# Fitting a minibinder to SsrA-binding protein

The surface this binder covers is a stretch of β-strands and neighboring loops, where aromatic and aliphatic side chains lie among serines, asparagines and lysines. It belongs to SsrA-binding protein from Buchnera aphidicola subsp. Baizongia pistaciae.

Target sequence: MKRNSNRKPNEICINRKAKYSFSIKETFEAGIVLLGWEVKSVRCGKINISNSYISLKNGEMYLVNSQFDPISKSNLYITYECNRIKKILLRKREITYLYSKLYKSHLTIIVLSIFFKKQWCKVKIGIAKGKTIKDKREHKKLSEWKKTQNRFVKRIRH

The binder has 76 residues and meets this surface mainly through its first two helices.

Starting binder sequence: DSAAQFFVNPAKMTLDYAEKNPESKYLRLTLEFGFEHSDNSIKFLEENYDDLSEKDKEQLEELIELKKEIKEKLMQ

This is the structural model for those sequences.
Amino acid sequence: MKRNSNRKPNEICINRKAKYSFSIKETFEAGIVLLGWEVKSVRCGKINISNSYISLKNGEMYLVNSQFDPISKSNLYITYECNRIKKILLRKREITYLYSKLYKSHLTIIVLSIFFKKQWCKVKIGIAKGKTIKDKREHKKLSEWKKTQNRFVKRIRH
Amino acid sequence: DSAAQFFVNPAKMTLDYAEKNPESKYLRLTLEFGFEHSDNSIKFLEENYDDLSEKDKEQLEELIELKKEIKEKLMQ
């Protein structure tokens, strides 16, 4: 049996749409405080972070609008709130750093992925700058120009 | 559309959460964060208004209304 480096990160959920809207500057690994049933949801991939965001209050960080779907609702004593706010765990030094970045520049914190590191559920977050609408428009113009040139060349050959 | 997803959908989810979880201990904080996020999103879109497509302008108007709805629930 091979021992090799072919193991991939245990990424359970990736926010693919973040790359279309933001330029990622830095990334951080954070813990997340989950209920037992929520941990099971992560292990089964029954989570959605595409509409989630990070908020700060009183030196604490929170994941808002993440959806965790219960695998089963068999425990009658549990209230299954799929979209509750969840506490994010970072070192105090990292929280202070992120706080200073948000006040000094036009940056935001986005949620990139959720994954396991051994038995611990982790969240990858990033400091990001929004791509301007002008940048998107210029990219689209260039793409359309290339398509037009390709059609012109084909007509000449035939 | 990426602009709608990052700005309008989170506000809709805040209101949906409030409707489904009126007795949650997390409700007030969720509404507060949703209002703050919506307000910041509106400011971002308004700063770039001249560059918005007609669809993006419609989404800005929708977000303004959603922010008002979130504020109404906060005042309840």

All structures and binding changes here come from computer prediction, not from experiment. Each candidate makes one or more swaps in the incumbent, the best design so far.

## The helix faces opposite target I85 and F22

What happens when binder helix 2 takes T30M? The candidate is predicted to bind slightly worse, and the starting design stays. Threonine only grazes target I85, whereas methionine rests against both I85 and V64. Nearby, however, binder Y26 loses its packing with target R84 and I85. The long side chain may gain its contacts at a neighbor's expense.

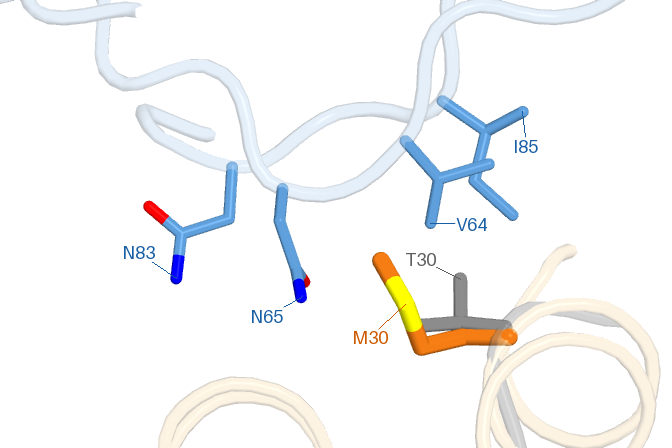
T30M beside target V64, N65, N83 and I85, with the old side chain gray, the new one orange and target residues blue. These views use one predicted model apiece and draw its polar contacts as dashes; the discussion ignores those that don't recur across predictions.

How does F6L fare in helix 1? Predicted binding is about the same, so the swap is dropped. Phenylalanine lies against target S21 and F22, while the smaller leucine just brushes S21. New contacts elsewhere, including a hydrogen bond from binder Q5 to target N51, may make up for the missing ring.

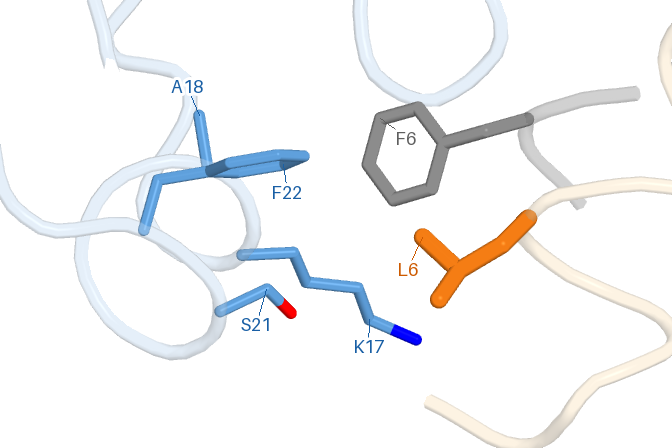
F6L with target K17, A18, S21 and F22.

What comes of combining M13Q in helix 1 with T30I and D50E in helix 2? The predicted stability of the complex hardly moves, and the incumbent remains. Glutamine keeps methionine's packing with target N51 and N65 and adds a hydrogen bond to N51. Isoleucine settles against target I85, and neither acid at binder position 50 has a lasting partner. The binder also shifts, and its N21 and S24 lose touch with target E81.

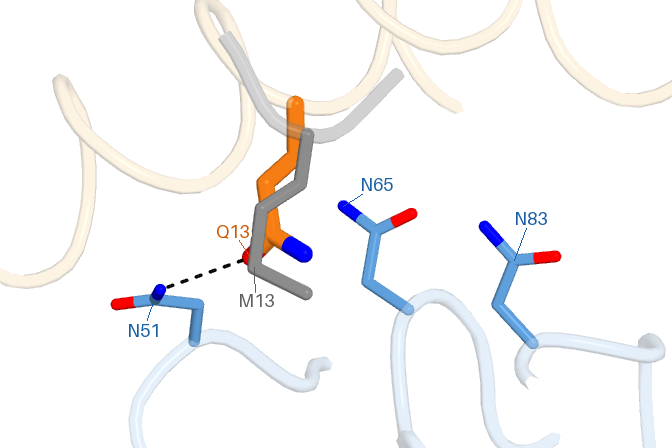
M13Q with target N51, N65 and N83.

And T30I by itself? This swap is predicted to stabilize the complex, and the candidate becomes the incumbent. Isoleucine keeps threonine's branched shape but trades the hydroxyl for hydrocarbon, turning a glancing contact with target I85 into nonpolar packing. The binder shifts, and its F7 meets target F22. A compact hydrophobic group seems to suit this site better than methionine's long chain. The comparison also suggests that M13Q, D50E or both offset the benefit in the previous candidate.

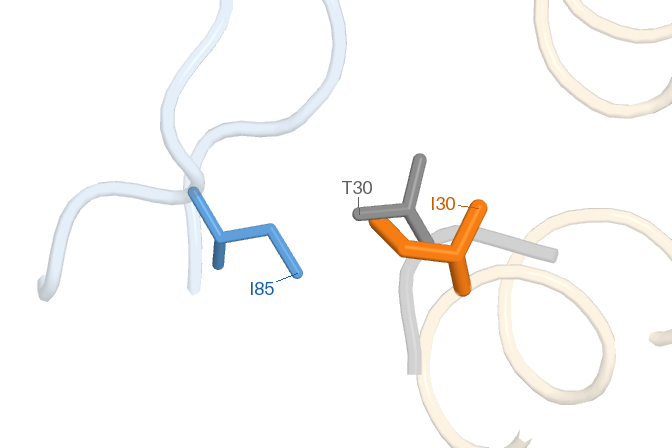
T30I next to target I85.

## The binder's loop and the surface around target Y53

What does L52D do in the loop after helix 2? It leaves predicted binding essentially unchanged and is not kept. Leucine only skims target K136 in the incumbent, and aspartate only skims target I133. With so little contact either way, the position probably contributes little in this pose.

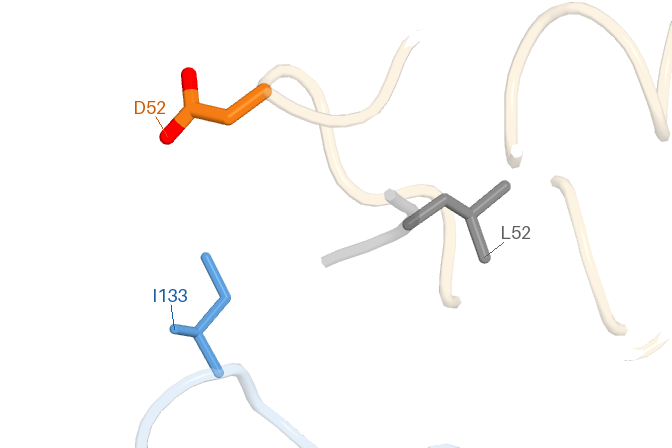
L52D near target I133, with the old binder laid onto the new pose.

What follows from P10Q in helix 1? The candidate is predicted to bind better and takes over as incumbent, carrying T30I with it. Proline rests against target Y53. Glutamine keeps that contact, reaches target N51 and hydrogen-bonds to the backbone of target S52, while its own backbone bonds to target N65. An amide plausibly suits these polar loops, and removing proline may also let the helix form more regularly.

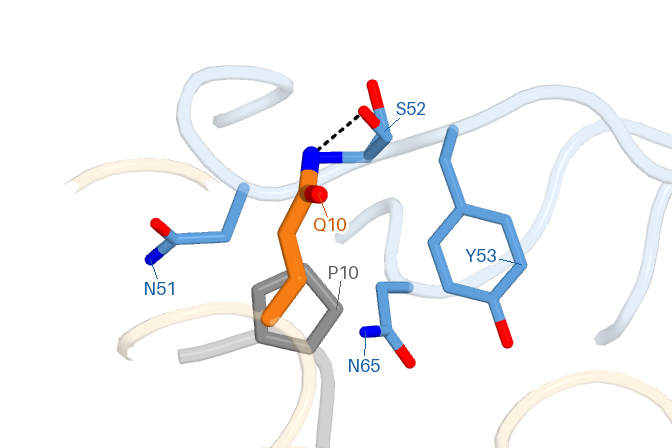
P10Q among target N51, S52, Y53 and N65.

How do F6M and F7Y in helix 1 work alongside F33L in helix 2? Together they are predicted to stabilize the complex slightly, and all three pass into the incumbent. Methionine retains the old ring's contact with target F22 and extends to S50 and N51, while tyrosine stays on F22. Leucine holds target S55, K57 and Y62 but gives up V64 and I85. As the pose shifts, binder A3 forms a backbone-to-backbone hydrogen bond with target K131. No single swap can be credited with the gain.

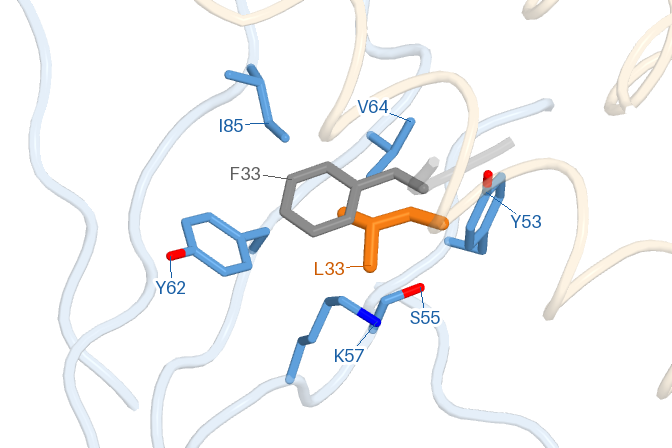
F33L with target Y53, S55, K57, Y62, V64 and I85.

## Helix 1 and the target's polar loops

What is the effect of A3H and M13S in helix 1, with E32D in helix 2? Predicted binding is far worse, and the incumbent stands. Histidine keeps alanine's contacts with target G130 and K131 and adds S21 and F22. Serine replaces methionine's packing against target N51 and N65 with a hydrogen bond to N65. Aspartate forms a salt bridge with target K57, where glutamate simply packed.

Binder M6 also leaves target S50 and N51. Lost packing along these loops may outweigh the new polar bonds, though the swaps cannot be judged separately.

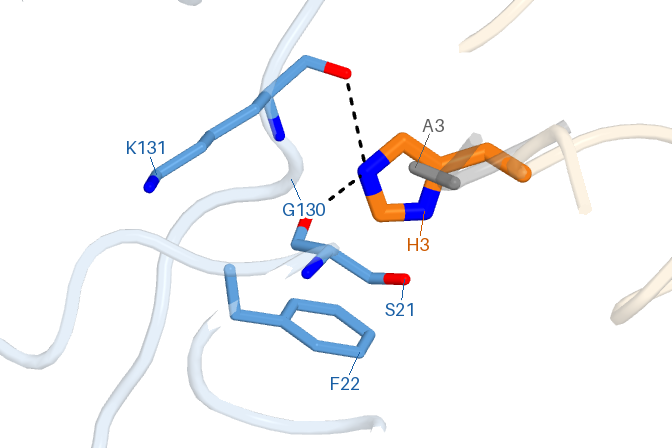
A3H with target S21, F22, G130 and K131.

Where does T14P, further along helix 1, lead? It is predicted to destabilize the complex greatly and is discarded. Both residues make only faint contact with target Y53 and N65, so their own contacts do not explain the drop. Proline lacks the backbone amide hydrogen a helix uses, and a resulting distortion could be why binder M6 parts from target S50 and binder M13 from target N51.

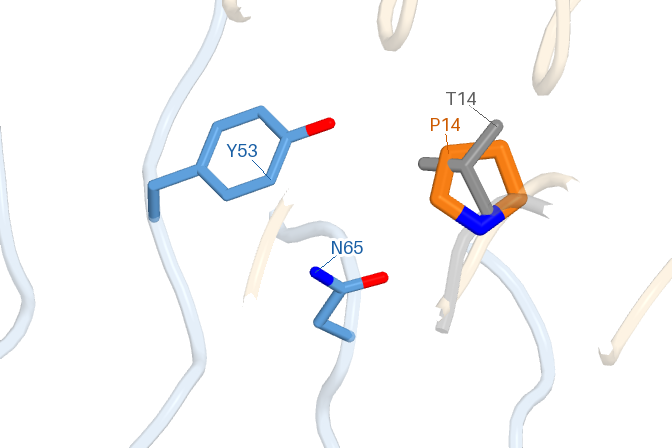
T14P near target Y53 and N65.

What if the same helix takes Q10S? The candidate is predicted to bind about as well as the incumbent, which keeps its glutamine. Serine no longer packs against target N51, but it preserves the hydrogen bond to that residue's backbone, the packing with target Y53 and the backbone bond to target N65. A small polar residue thus appears sufficient, consistent with the earlier gain coming from hydrogen bonding or from removing proline.

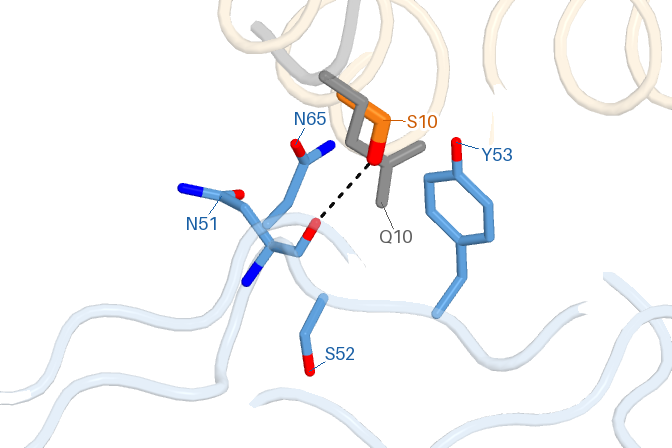
Q10S with target N51, S52, Y53 and N65.

## Helix 2 along the target's strands

How does the complex respond to E36Q in helix 2? Its predicted stability is much the same, and glutamate stays. The neutral amide gives up a salt bridge with target K57 and only brushes L56 and K57. The bridge may be worth little, as is common when water competes for both charges.

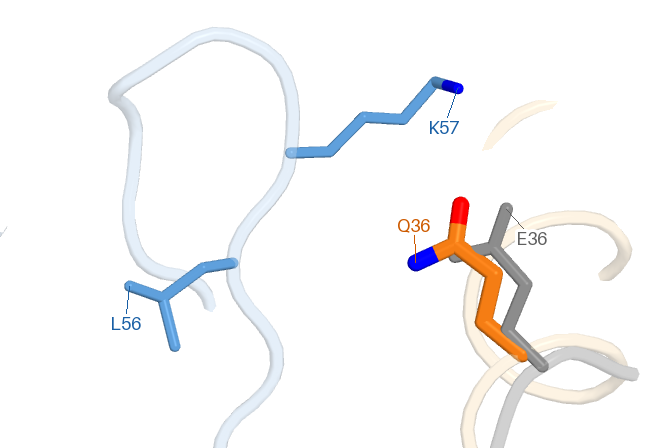
E36Q beside target L56 and K57.

What about H37M, one position along? No real change in binding is predicted, so the incumbent is retained. Histidine lies against target Y53, and methionine does likewise while also reaching target T108. Either a ring or a flexible nonpolar chain seems able to cover the tyrosine, and the extra reach brings no evident benefit.

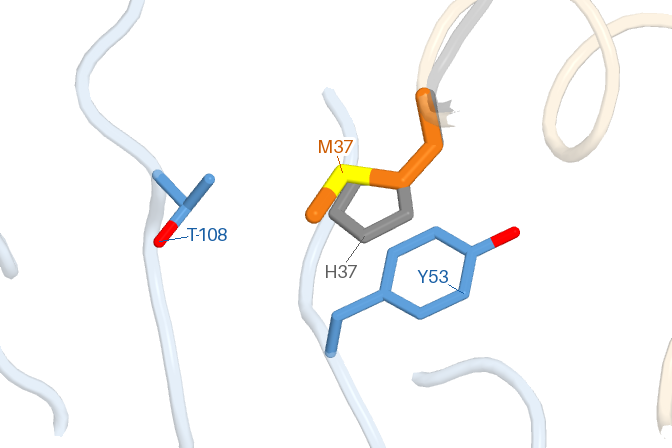
H37M with target Y53 and T108.

What does L29E bring, earlier in helix 2? This candidate is predicted to bind far worse and is set aside. Leucine sits against target Y62 and I85, while glutamate retains only I85. Pressing a carboxylate against a nonpolar patch probably costs it favorable contact with water. Farther off, binder M6 loses target S50 and N51.

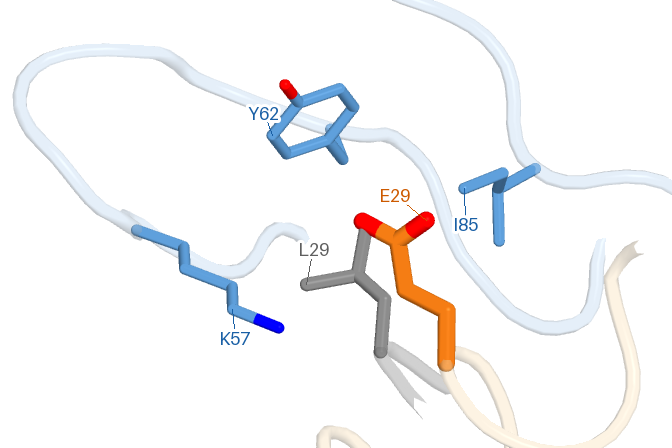
L29E with target K57, Y62 and I85.

How does L29V compare with the incumbent? It is predicted to destabilize the complex, though less severely than glutamate, and leucine stays. Valine touches target K57 and I85 but misses Y62. Both replacements lose that tyrosine, which suggests that the position needs leucine's reach as well as its nonpolar character.

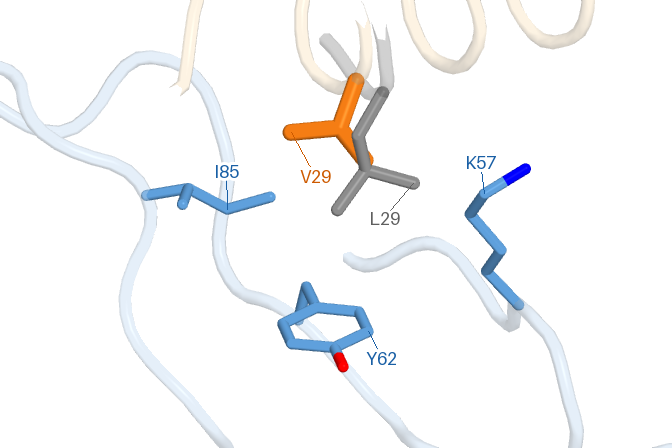
L29V with target K57, Y62 and I85.

What results from E36D in the same helix? Predicted binding holds level, and the swap is not adopted. Aspartate is shorter than glutamate yet still forms the salt bridge with target K57. Since glutamine is tolerated too, neither exact length nor charge appears decisive here.

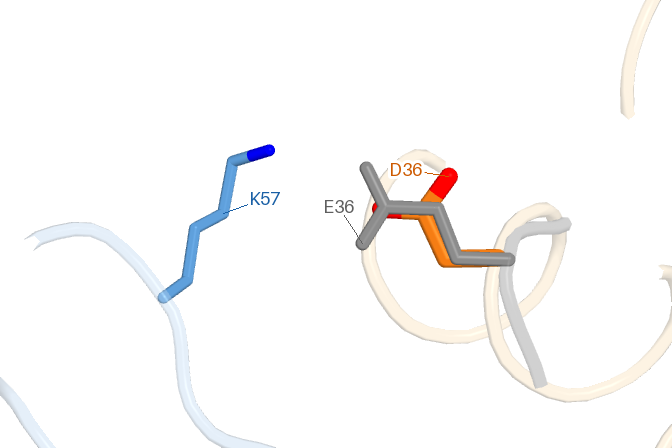
E36D beside target K57.

What happens when helix 2 takes L33R, H37W and N40E together? The candidate is predicted to bind far worse and does not replace the incumbent. Before the swaps, binder L33 lies against target S55, K57 and Y62, and binder H37 covers target Y53. Binder N40 meets target H106 and hydrogen-bonds to the backbone of target L107.

Afterward the binder cannot be placed reliably, so no new contacts can be trusted. Arginine might be repelled by target K57, tryptophan might crowd the surface, and glutamate might lose the backbone bond, but none of these causes is isolated.

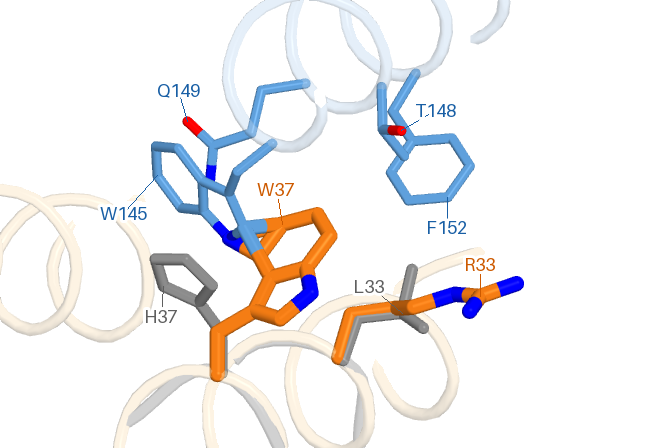
L33R and H37W with target W145, T148, Q149 and F152, the old binder laid onto the new pose.

## The interface as a whole

The best design carries F6M, F7Y, P10Q, T30I and F33L. It is predicted to bind far better than the starting design, with a confidently modelled interface.

Final binder sequence: DSAAQMYVNQAKMTLDYAEKNPESKYLRLILELGFEHSDNSIKFLEENYDDLSEKDKEQLEELIELKKEIKEKLMQ

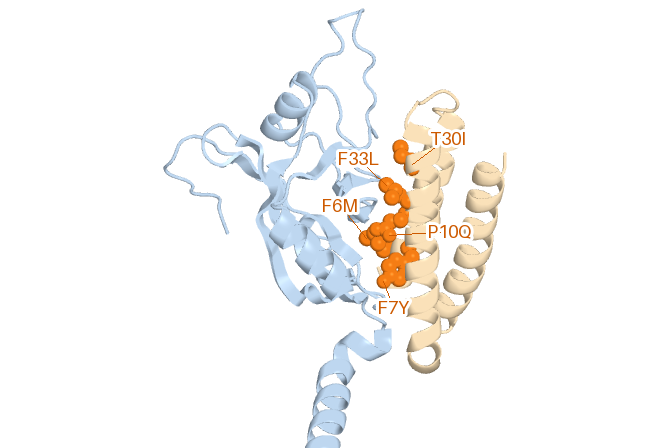
The whole final complex, with the target pale blue, the binder pale orange and the side chains that differ from the start as orange spheres.

On binder helix 2, the predictions favor nonpolar side chains of fitting shape: leucine at 29 to span target Y62 and I85, and isoleucine at 30 against I85. Leucine at 33 fits over target S55, K57 and Y62, while histidine or methionine at 37 covers target Y53. Binder position 36 accepts either acid or glutamine.

On helix 1, they favor a polar residue at 10, glutamine or serine, that bonds to the backbone around target N51. Binder M6 and Y7 cover target F22, although their advantage is seen only together with binder L33. Binder A3 sits against target G130 and K131, and binder M13 against target N51 and N65.

The predictions argue against proline at binder position 14, an acid or a shorter side chain at 29 and, mildly, methionine at 30. They also disfavor A3H with M13S and E32D, and L33R with H37W and N40E. Overall, they favor intact helices that offer hydrocarbon to the target's nonpolar patch and hydrogen bonds to its polar loops.